The surface that this binder covers is a stretch of strands and short helices on the ATPase component of an ABC-type molybdate transport system from Echinicola. It mixes exposed leucines and methionines with charged side chains. The binder is a miniprotein of 72 residues. Every structure and every effect on binding described here comes from computation, and none was measured in a laboratory.

Target sequence: MNKFTGHIKDINSSDQMSLVTIQLQGDVAIQSLVIDTPTTAPYLQKGSPIEVLFKETEVLIGTSVPKNWSIENNIAGHIVAIKPGKLLSRLRIETASGVLVALISTESLTSLALALDMAVVAAIKTNEVMLSPL

Starting binder: SMQEYQEYLRLKKQVNRMIYEGYTKKEILDFIDSIENPRIREALTREFLLDVVIYKEMGYGSPNDVYYNILR

A model of the two together, with the target as the first chain:
């Protein structure tokens, strides 16, 4: 499971949900959609230290950020390791916030011609990002 | 419905938190089996068991791994 430490930068809430922006190291920000609000969850305050968690299987890898696309979290980096598998391949991506791990189809690895040192973007949907209070 | 989707998302995040906190495969399946909504219960069972298969195939599950207790 990918884990990054940061602090809450911004909170936009509705009746039952919040879209939380977390500041990570290296000027990287990530958003999480949670079923909590500042009135129901004390940790939901600007400045609170927080861990960000997401599964390797929920990471999308692209060669660039598309102009017209709906995924809010796009983290730039470069490939530092590839573990090939028959159906799935594991990528280690060096980012400004640390190493990020993705499990993608081996077919996608091949079709995108992904290689060591190649610049990539890791994309994560806000609903796949989990927050853990510190 | 939107209410059902929000409940699904809440329960999905709870299962993922249980994985992170080191619960066993049995404990997580028992939690999912307690879910009243049969559509949510079936979806989360399928998604969790797929995760178990994928992470096991990809060589996860060393003693210091977050996935250790669901893969043993």

At the start, the binder meets the target through helix 1, helix 3 and the loop that follows. Each mutant is made from the reference, meaning the best design so far, and compared with it. Residues belong to the binder unless marked as the target's.

What does Tyr67Glu do in the loop? Computed binding goes down. The tyrosine rests against target Met1 and Glu56 and hydrogen-bonds to both. Glutamate keeps the bond to the backbone of target Met1, but gives up the packing and brings a negative charge near target Glu56, which also loses its contacts with binder Tyr55. Repulsion and the missing ring probably both contribute.

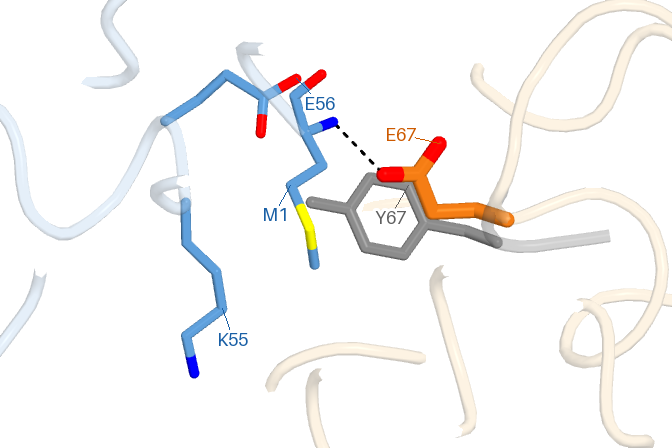
Tyr67Glu near target Met1, Lys55 and Glu56, with the old side chain in gray, the new one in orange and target residues in blue. Each close-up shows one of several predicted models, with close polar atoms joined by dashes; the discussion ignores those that don't recur across predictions.

How do Asn16Met in helix 1 and Tyr60Arg in the loop fare together? They are predicted to weaken binding. Met16 lies against target Lys55 and Met130 but lacks asparagine's hydrogen bond to the lysine. Tyr60 packed against target Glu56 and Arg90, whereas Arg60 forms a salt bridge with the first and sits close to the like charge of the second. Either change could be responsible.

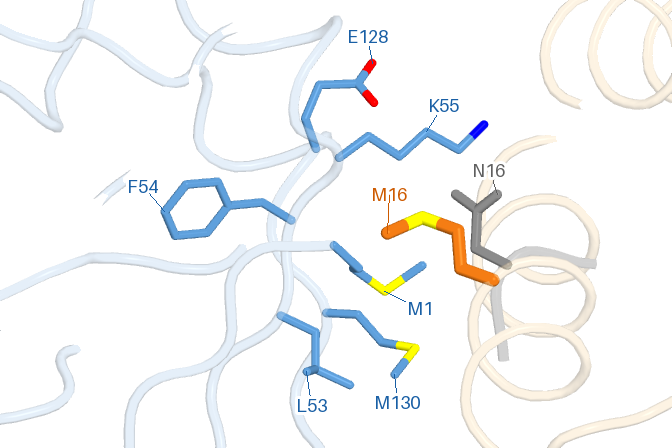
Asn16Met beside target Lys55 and Met130.

What follows from Tyr20Phe in helix 1 with Asp51Pro in helix 3? Predicted binding is much weaker. The mutant cannot be placed reliably on the target, so only the old contacts offer clues. Phenylalanine lacks the hydroxyl that bonded to target Glu51, while proline cannot form the salt bridge to target Lys55 and may distort its helix.

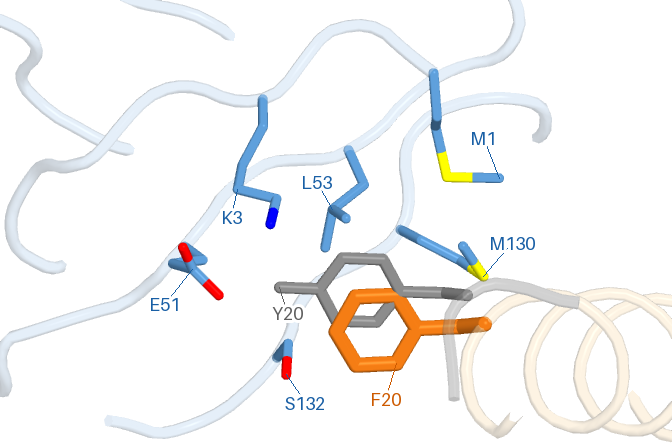
Tyr20Phe with target Met1, Lys3, Glu51 and Leu53.

What about Asn16Asp alone? This change is predicted to be neutral. The hydrogen bond to target Lys55 becomes a salt bridge, but binder Lys12 now lies near that same positive charge, which may offset the attraction. The reference keeps its asparagine.

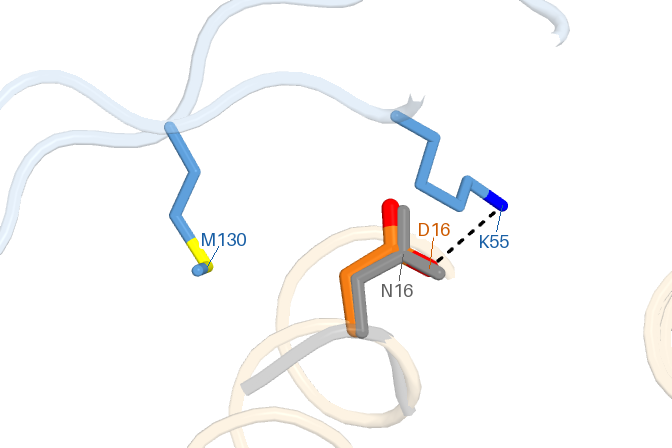
Asn16Asp next to target Lys55 and Met130.

How does the binder respond to Met58Ala in helix 3 with Tyr60Leu? Computed binding goes down sharply, and no dependable binding geometry emerges. In the reference, Met58 nestles against target Leu88, Ser89 and Leu103. Alanine is probably too short to cover that patch, and leucine cannot replace the tyrosine's hydrogen bond to target Glu56, though the two effects cannot be separated.

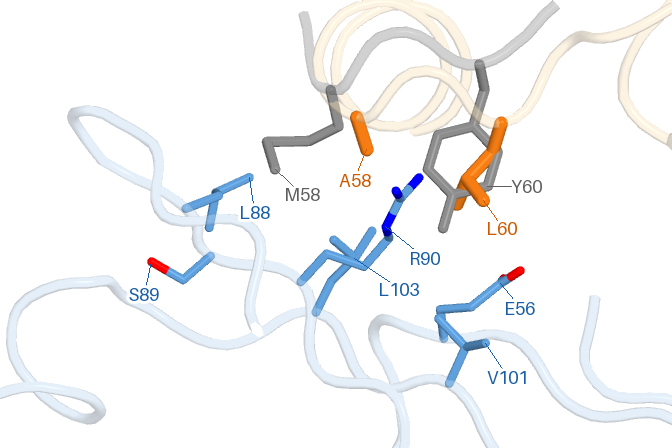
Met58Ala and Tyr60Leu among target Glu56, Leu88, Arg90 and Leu103.

What is the effect of Tyr5Phe, early in helix 1? Predicted binding stays about the same. Either ring only grazes target Asn127, so the hydroxyl appears to add little.

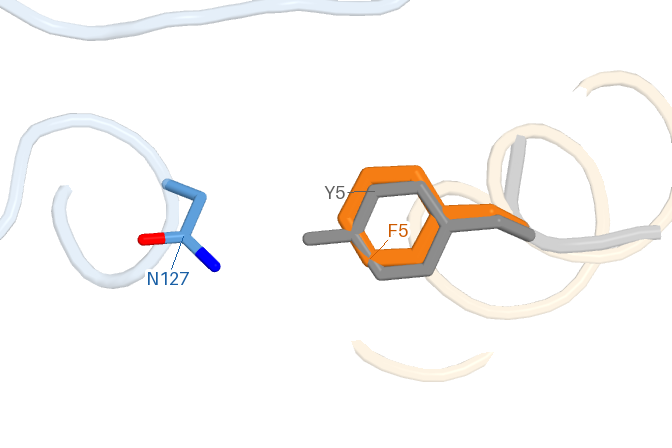
Tyr5Phe near target Asn127.

And Lys12Arg, further along that helix? It too is predicted to be neutral. Both side chains form a salt bridge with target Glu128, suggesting that either positive group serves.

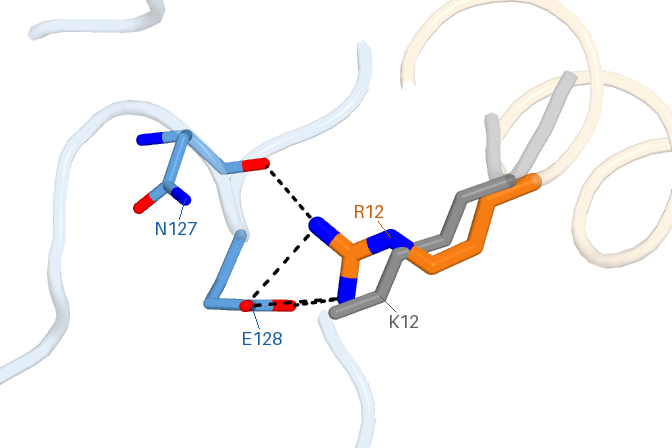
Lys12Arg with target Asn127 and Glu128.

What happens when Arg17Lys in helix 1 is combined with Met58Arg and Tyr60Gln? Predicted binding is weaker, and the mutant's position is too uncertain for contacts to be read. Arg17 had packed against target Met130 and bonded to the backbone of target Leu131. Shortening it, putting a charge where Met58 met the target's leucines, or removing the Tyr60 ring could each account for the decline.

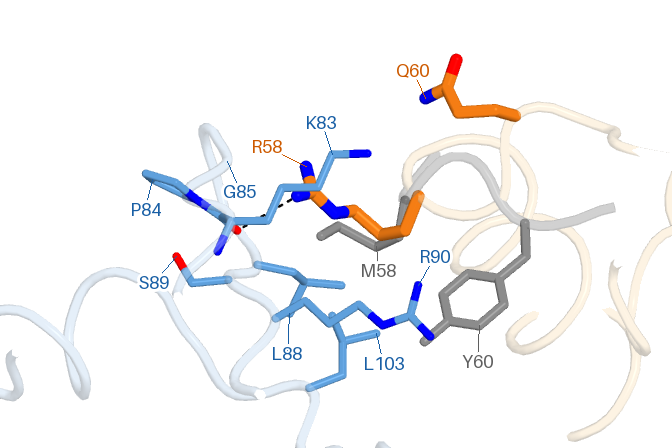
Met58Arg and Tyr60Gln near target Lys83, Leu88, Arg90 and Leu103.

What do Lys13Arg in helix 1 and Val66Ile in the loop bring? The pair is predicted to be deleterious. Lys13 hydrogen-bonds to the target backbone at Leu33 and Val129, and arginine keeps the first partner but exchanges the second for target Asn127. Binder Leu9, Asn16 and Tyr20 lose some packing, although Ile19 gains contact with target Met1. Since residue 66 only brushes the target in either form, a poorer fit of the bulkier arginine is the likelier, unproven cause.

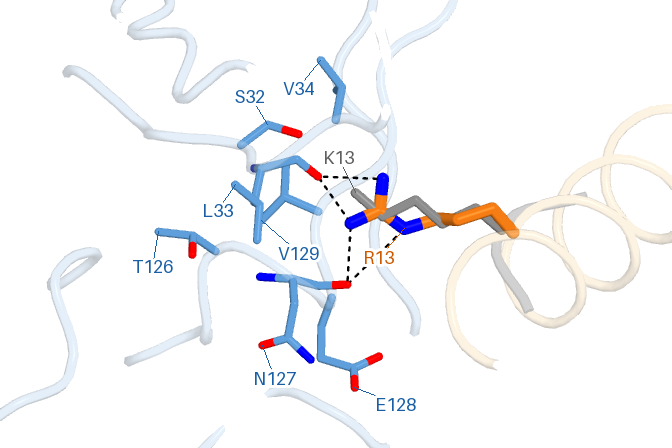
Lys13Arg beside target Leu33, Asn127 and Val129.

How does a mutant with Asn16Met, Met58Lys and Tyr60Val do? Its computed binding goes down a long way, with no trustworthy arrangement of the complex. The changes remove the side chains that hydrogen-bonded to target Lys55 and Glu56, and put a charge at the position that faced target Leu88 and Leu103. Any of these may contribute.

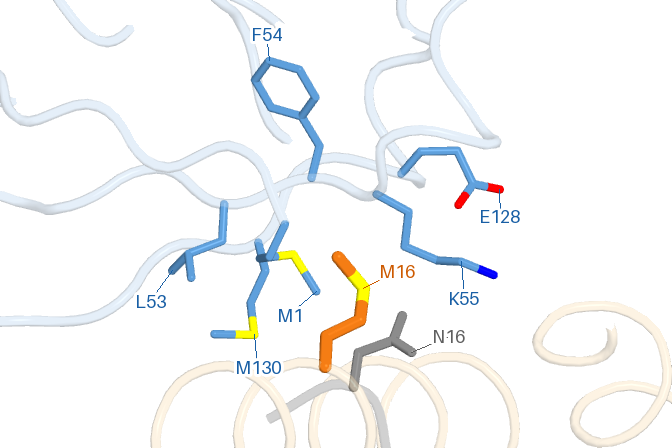
Asn16Met with target Leu53, Lys55 and Met130.

What comes of Arg17Tyr with Val66His? Computed binding holds roughly level. Tyrosine preserves arginine's packing against target Met130 and its bond to the backbone of target Leu131, and also leans on that leucine. His66 remains at the fringe, near target Met1. Position 17 therefore seems not to need a positive charge.

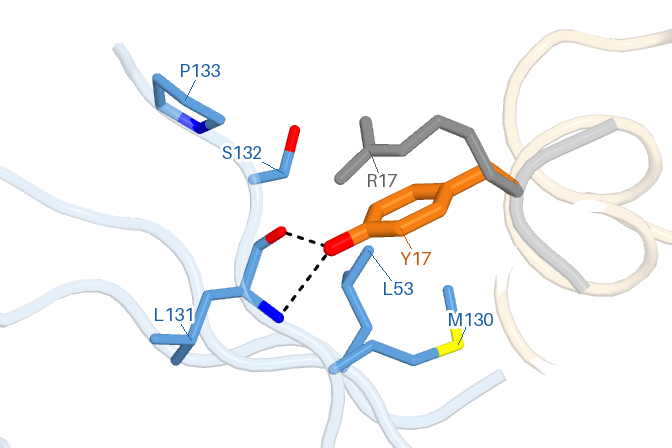
Arg17Tyr alongside target Met130, Leu131 and Ser132.

What if Gln6Asp and Leu9Arg, both in helix 1, accompany Met58Asp? The combination is predicted to weaken binding. Residue 6 still makes little contact, and Arg9 lies against target Asn127 as leucine did. Asp58 gains a salt bridge to target Arg90 but no longer covers target Leu88 and Ser89. That lost packing may outweigh both this bridge and a new one between binder Lys12 and target Glu58.

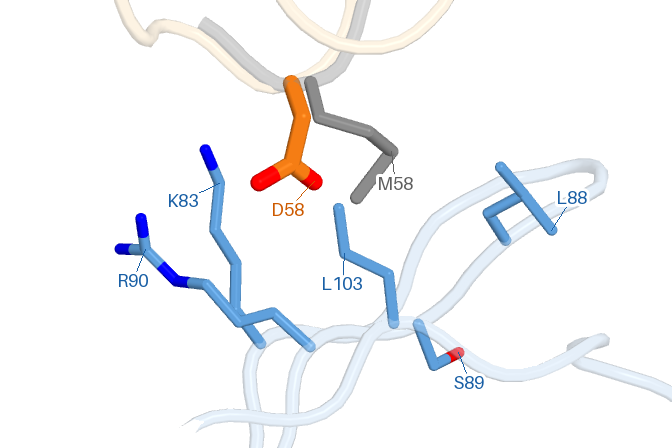
Met58Asp among target Lys83, Leu88, Arg90 and Leu103.

And Gln6Tyr, Leu9Asn and Met58Thr at the same positions? This set is predicted to be neutral. Tyr6 settles against target Gln16, Met17 and Ile35, while Asn9 loses leucine's contact with target Asn127. Thr58 still touches target Leu88 and Leu103, but the backbone hydrogen bond to target Lys83 is gone. Gains and losses may cancel, and the starting design remains the reference.

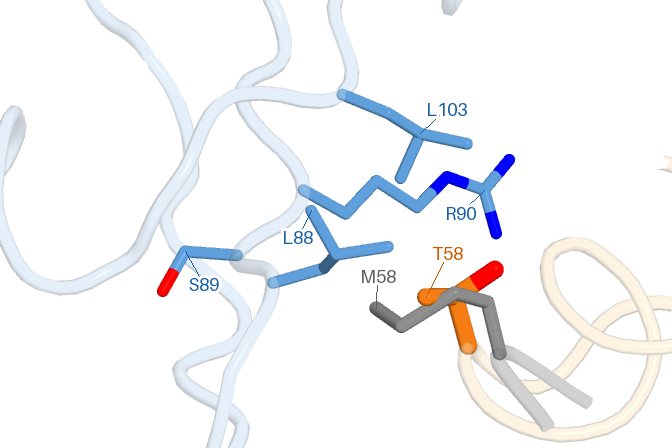
Met58Thr facing target Leu88 and Leu103.

What results from Gln6Met with Tyr55Phe in helix 3? Computed binding goes up, and this mutant becomes the reference. Met6 packs against target Gln16, Met17 and Ile35, which glutamine hardly reached. Phe55 gives up tyrosine's hydrogen bonds to target Glu56, but stays against target Glu56 and Leu103 and adds target Thr57. Binder Arg17 also gains a hydrogen bond to target Ser132. Better nonpolar packing is a plausible reason, though neither change can be credited alone.

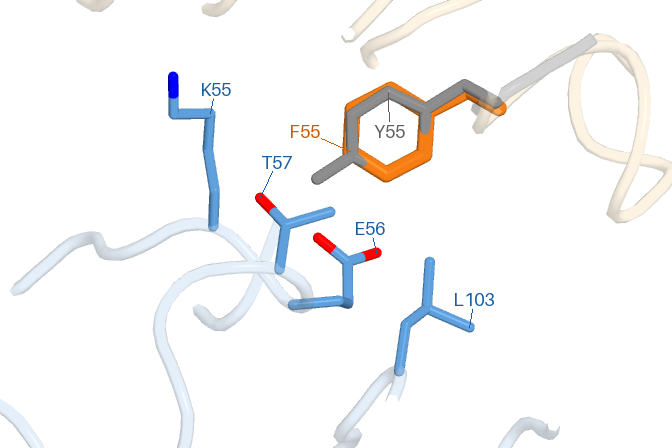
Tyr55Phe with target Glu56, Thr57 and Leu103.

On this new reference, what do Arg17Glu, Tyr20Arg and Met58Phe do? They are predicted to be strongly deleterious. Glu17 loses arginine's hydrogen bonds and finds no lasting partner. Arg20 keeps target Leu53 and bonds to target Ser132, but leaves target Met1, Lys3 and Glu51. Phe58 covers methionine's patch and target Arg90, without the bond to target Lys83, while binder Phe55 and Tyr60 lose some packing. The damage may be spread over both helices.

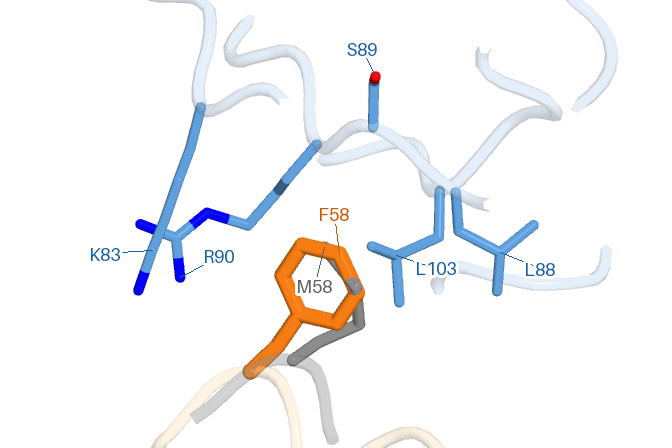
Met58Phe near target Leu88, Ser89, Arg90 and Leu103.

How does Arg17Met fare by itself? It is predicted to strengthen binding, and joins Met6 and Phe55 in the reference. Arginine's hydrogen bonds to target Leu131 and Ser132 give way to packing against target Leu53 and Met130. A flexible nonpolar side chain apparently suits these greasy neighbors well enough to more than repay the lost bonds.

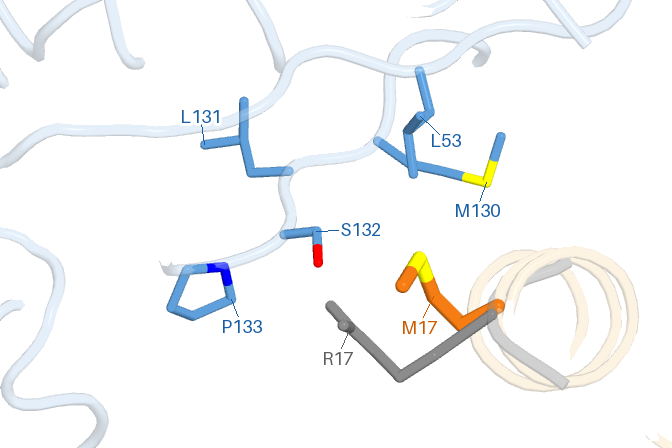
Arg17Met beside target Leu53, Met130, Leu131 and Ser132.

What happens with Met6Lys, Met17Arg and Phe55Tyr? Predicted binding is far weaker. Arg17 and Tyr55 recover their original hydrogen bonds but lose contact with target Leu53 and Thr57, respectively. Lys6 touches target Met17 and Ile35, leaving target Gln16. Because all the changes adopted so far are replaced at once, the result suggests that these positions, taken together, prefer nonpolar side chains.

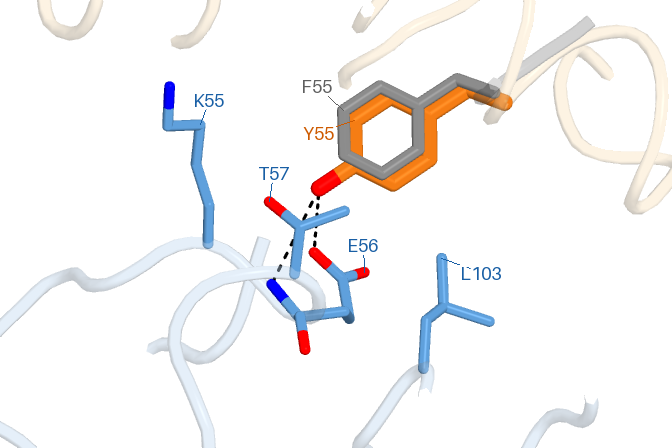
Phe55Tyr with target Glu56, Thr57 and Leu103.

What about Tyr8Glu in helix 1 with Ser62Gly and Tyr68His in the loop? Predicted binding is stronger, and all three changes pass into the reference. None of these positions holds a steady contact with the target, before or after. Elsewhere, binder Glu47 gains a salt bridge to target Lys55 while nearing the like charge of target Glu58, and binder Tyr5 loses a hydrogen bond to target Asn127. The contacts do not clearly explain the gain.

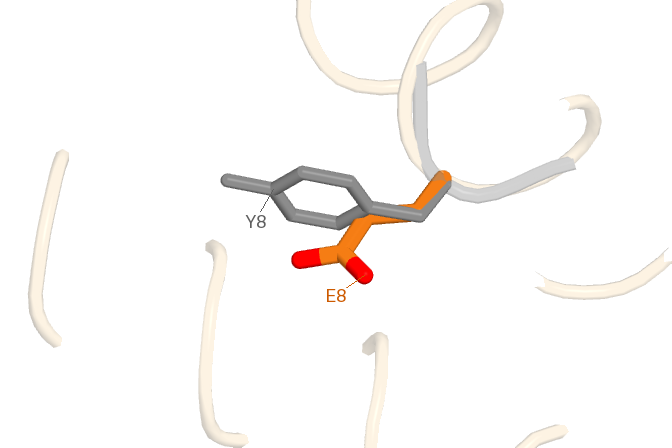
Tyr8Glu, with no target residue close enough to be drawn.

What is the effect of Tyr20Lys with Leu50Ala in helix 3 and Arg72Gln at the C-terminus? Computed binding is essentially unchanged, so the reference stands. Lys20 keeps tyrosine's packing against target Met1 and Leu53, loses target Lys3, and forms a salt bridge with target Glu51 and a hydrogen bond to target Ser132. Its long chain and charged tip seem to stand in for the ring and hydroxyl. Positions 50 and 72 make no lasting contact in either form.

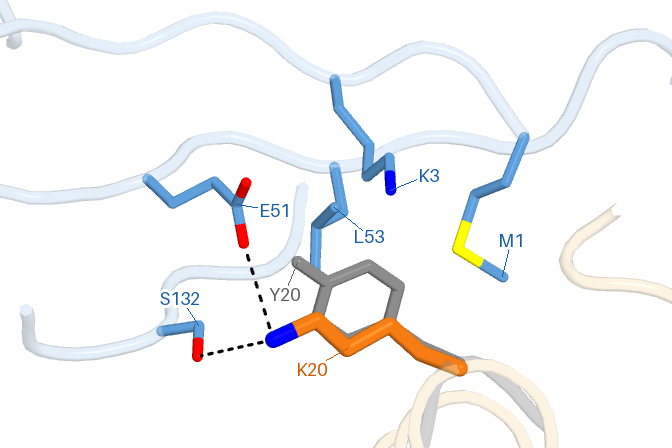
Tyr20Lys among target Met1, Glu51, Leu53 and Ser132.

The best design overall carries Gln6Met, Tyr8Glu, Arg17Met, Tyr55Phe, Ser62Gly and Tyr68His. Its predicted binding is much stronger than that of the starting design, and its interface is modelled with confidence.

Final binder: SMQEYMEELRLKKQVNMMIYEGYTKKEILDFIDSIENPRIREALTREFLLDVVIFKEMGYGGPNDVYHNILR

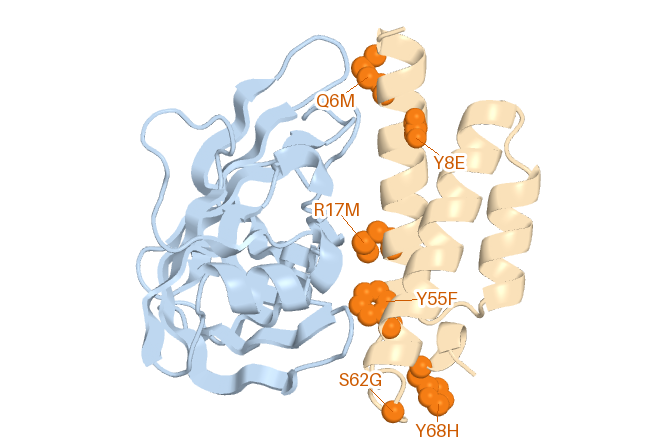
The whole final complex, with the target in pale blue, the binder in pale orange and the side chains that differ from the start as orange spheres.

What, then, does this target want from a binder? The predictions favor nonpolar packing alongside well-placed polar anchors. In helix 1, the clearest evidence supports methionine at 17, against target Leu53. Methionine at 6, against target Gln16, Met17 and Ile35, is favored jointly with phenylalanine at 55. The polar anchors are lysine or arginine at 12 for target Glu128, lysine at 13 for the target backbone, and asparagine or aspartate at 16 for target Lys55. Position 20 suits a side chain that both packs and bonds to target Glu51, as tyrosine and lysine do.

In helix 3 and the loop, the predictions favor keeping Asp51 near target Lys55, Met58 on target Leu88 and Leu103, and Tyr60 and Tyr67 around target Glu56. Threonine at 58 is tolerated in one combination. Glu8, Gly62 and His68 are favored as a set, for reasons that remain unclear.

The predictions argue directly against glutamate at 67, beside target Glu56. With less certainty, since these changes come only in combinations, they also discourage alanine or a charge at 58, replacing Tyr60, arginine at 13, methionine at 16, glutamate at 17 and proline at 51. A new salt bridge is not in itself enough to raise computed binding here, especially where packing is given up to make it.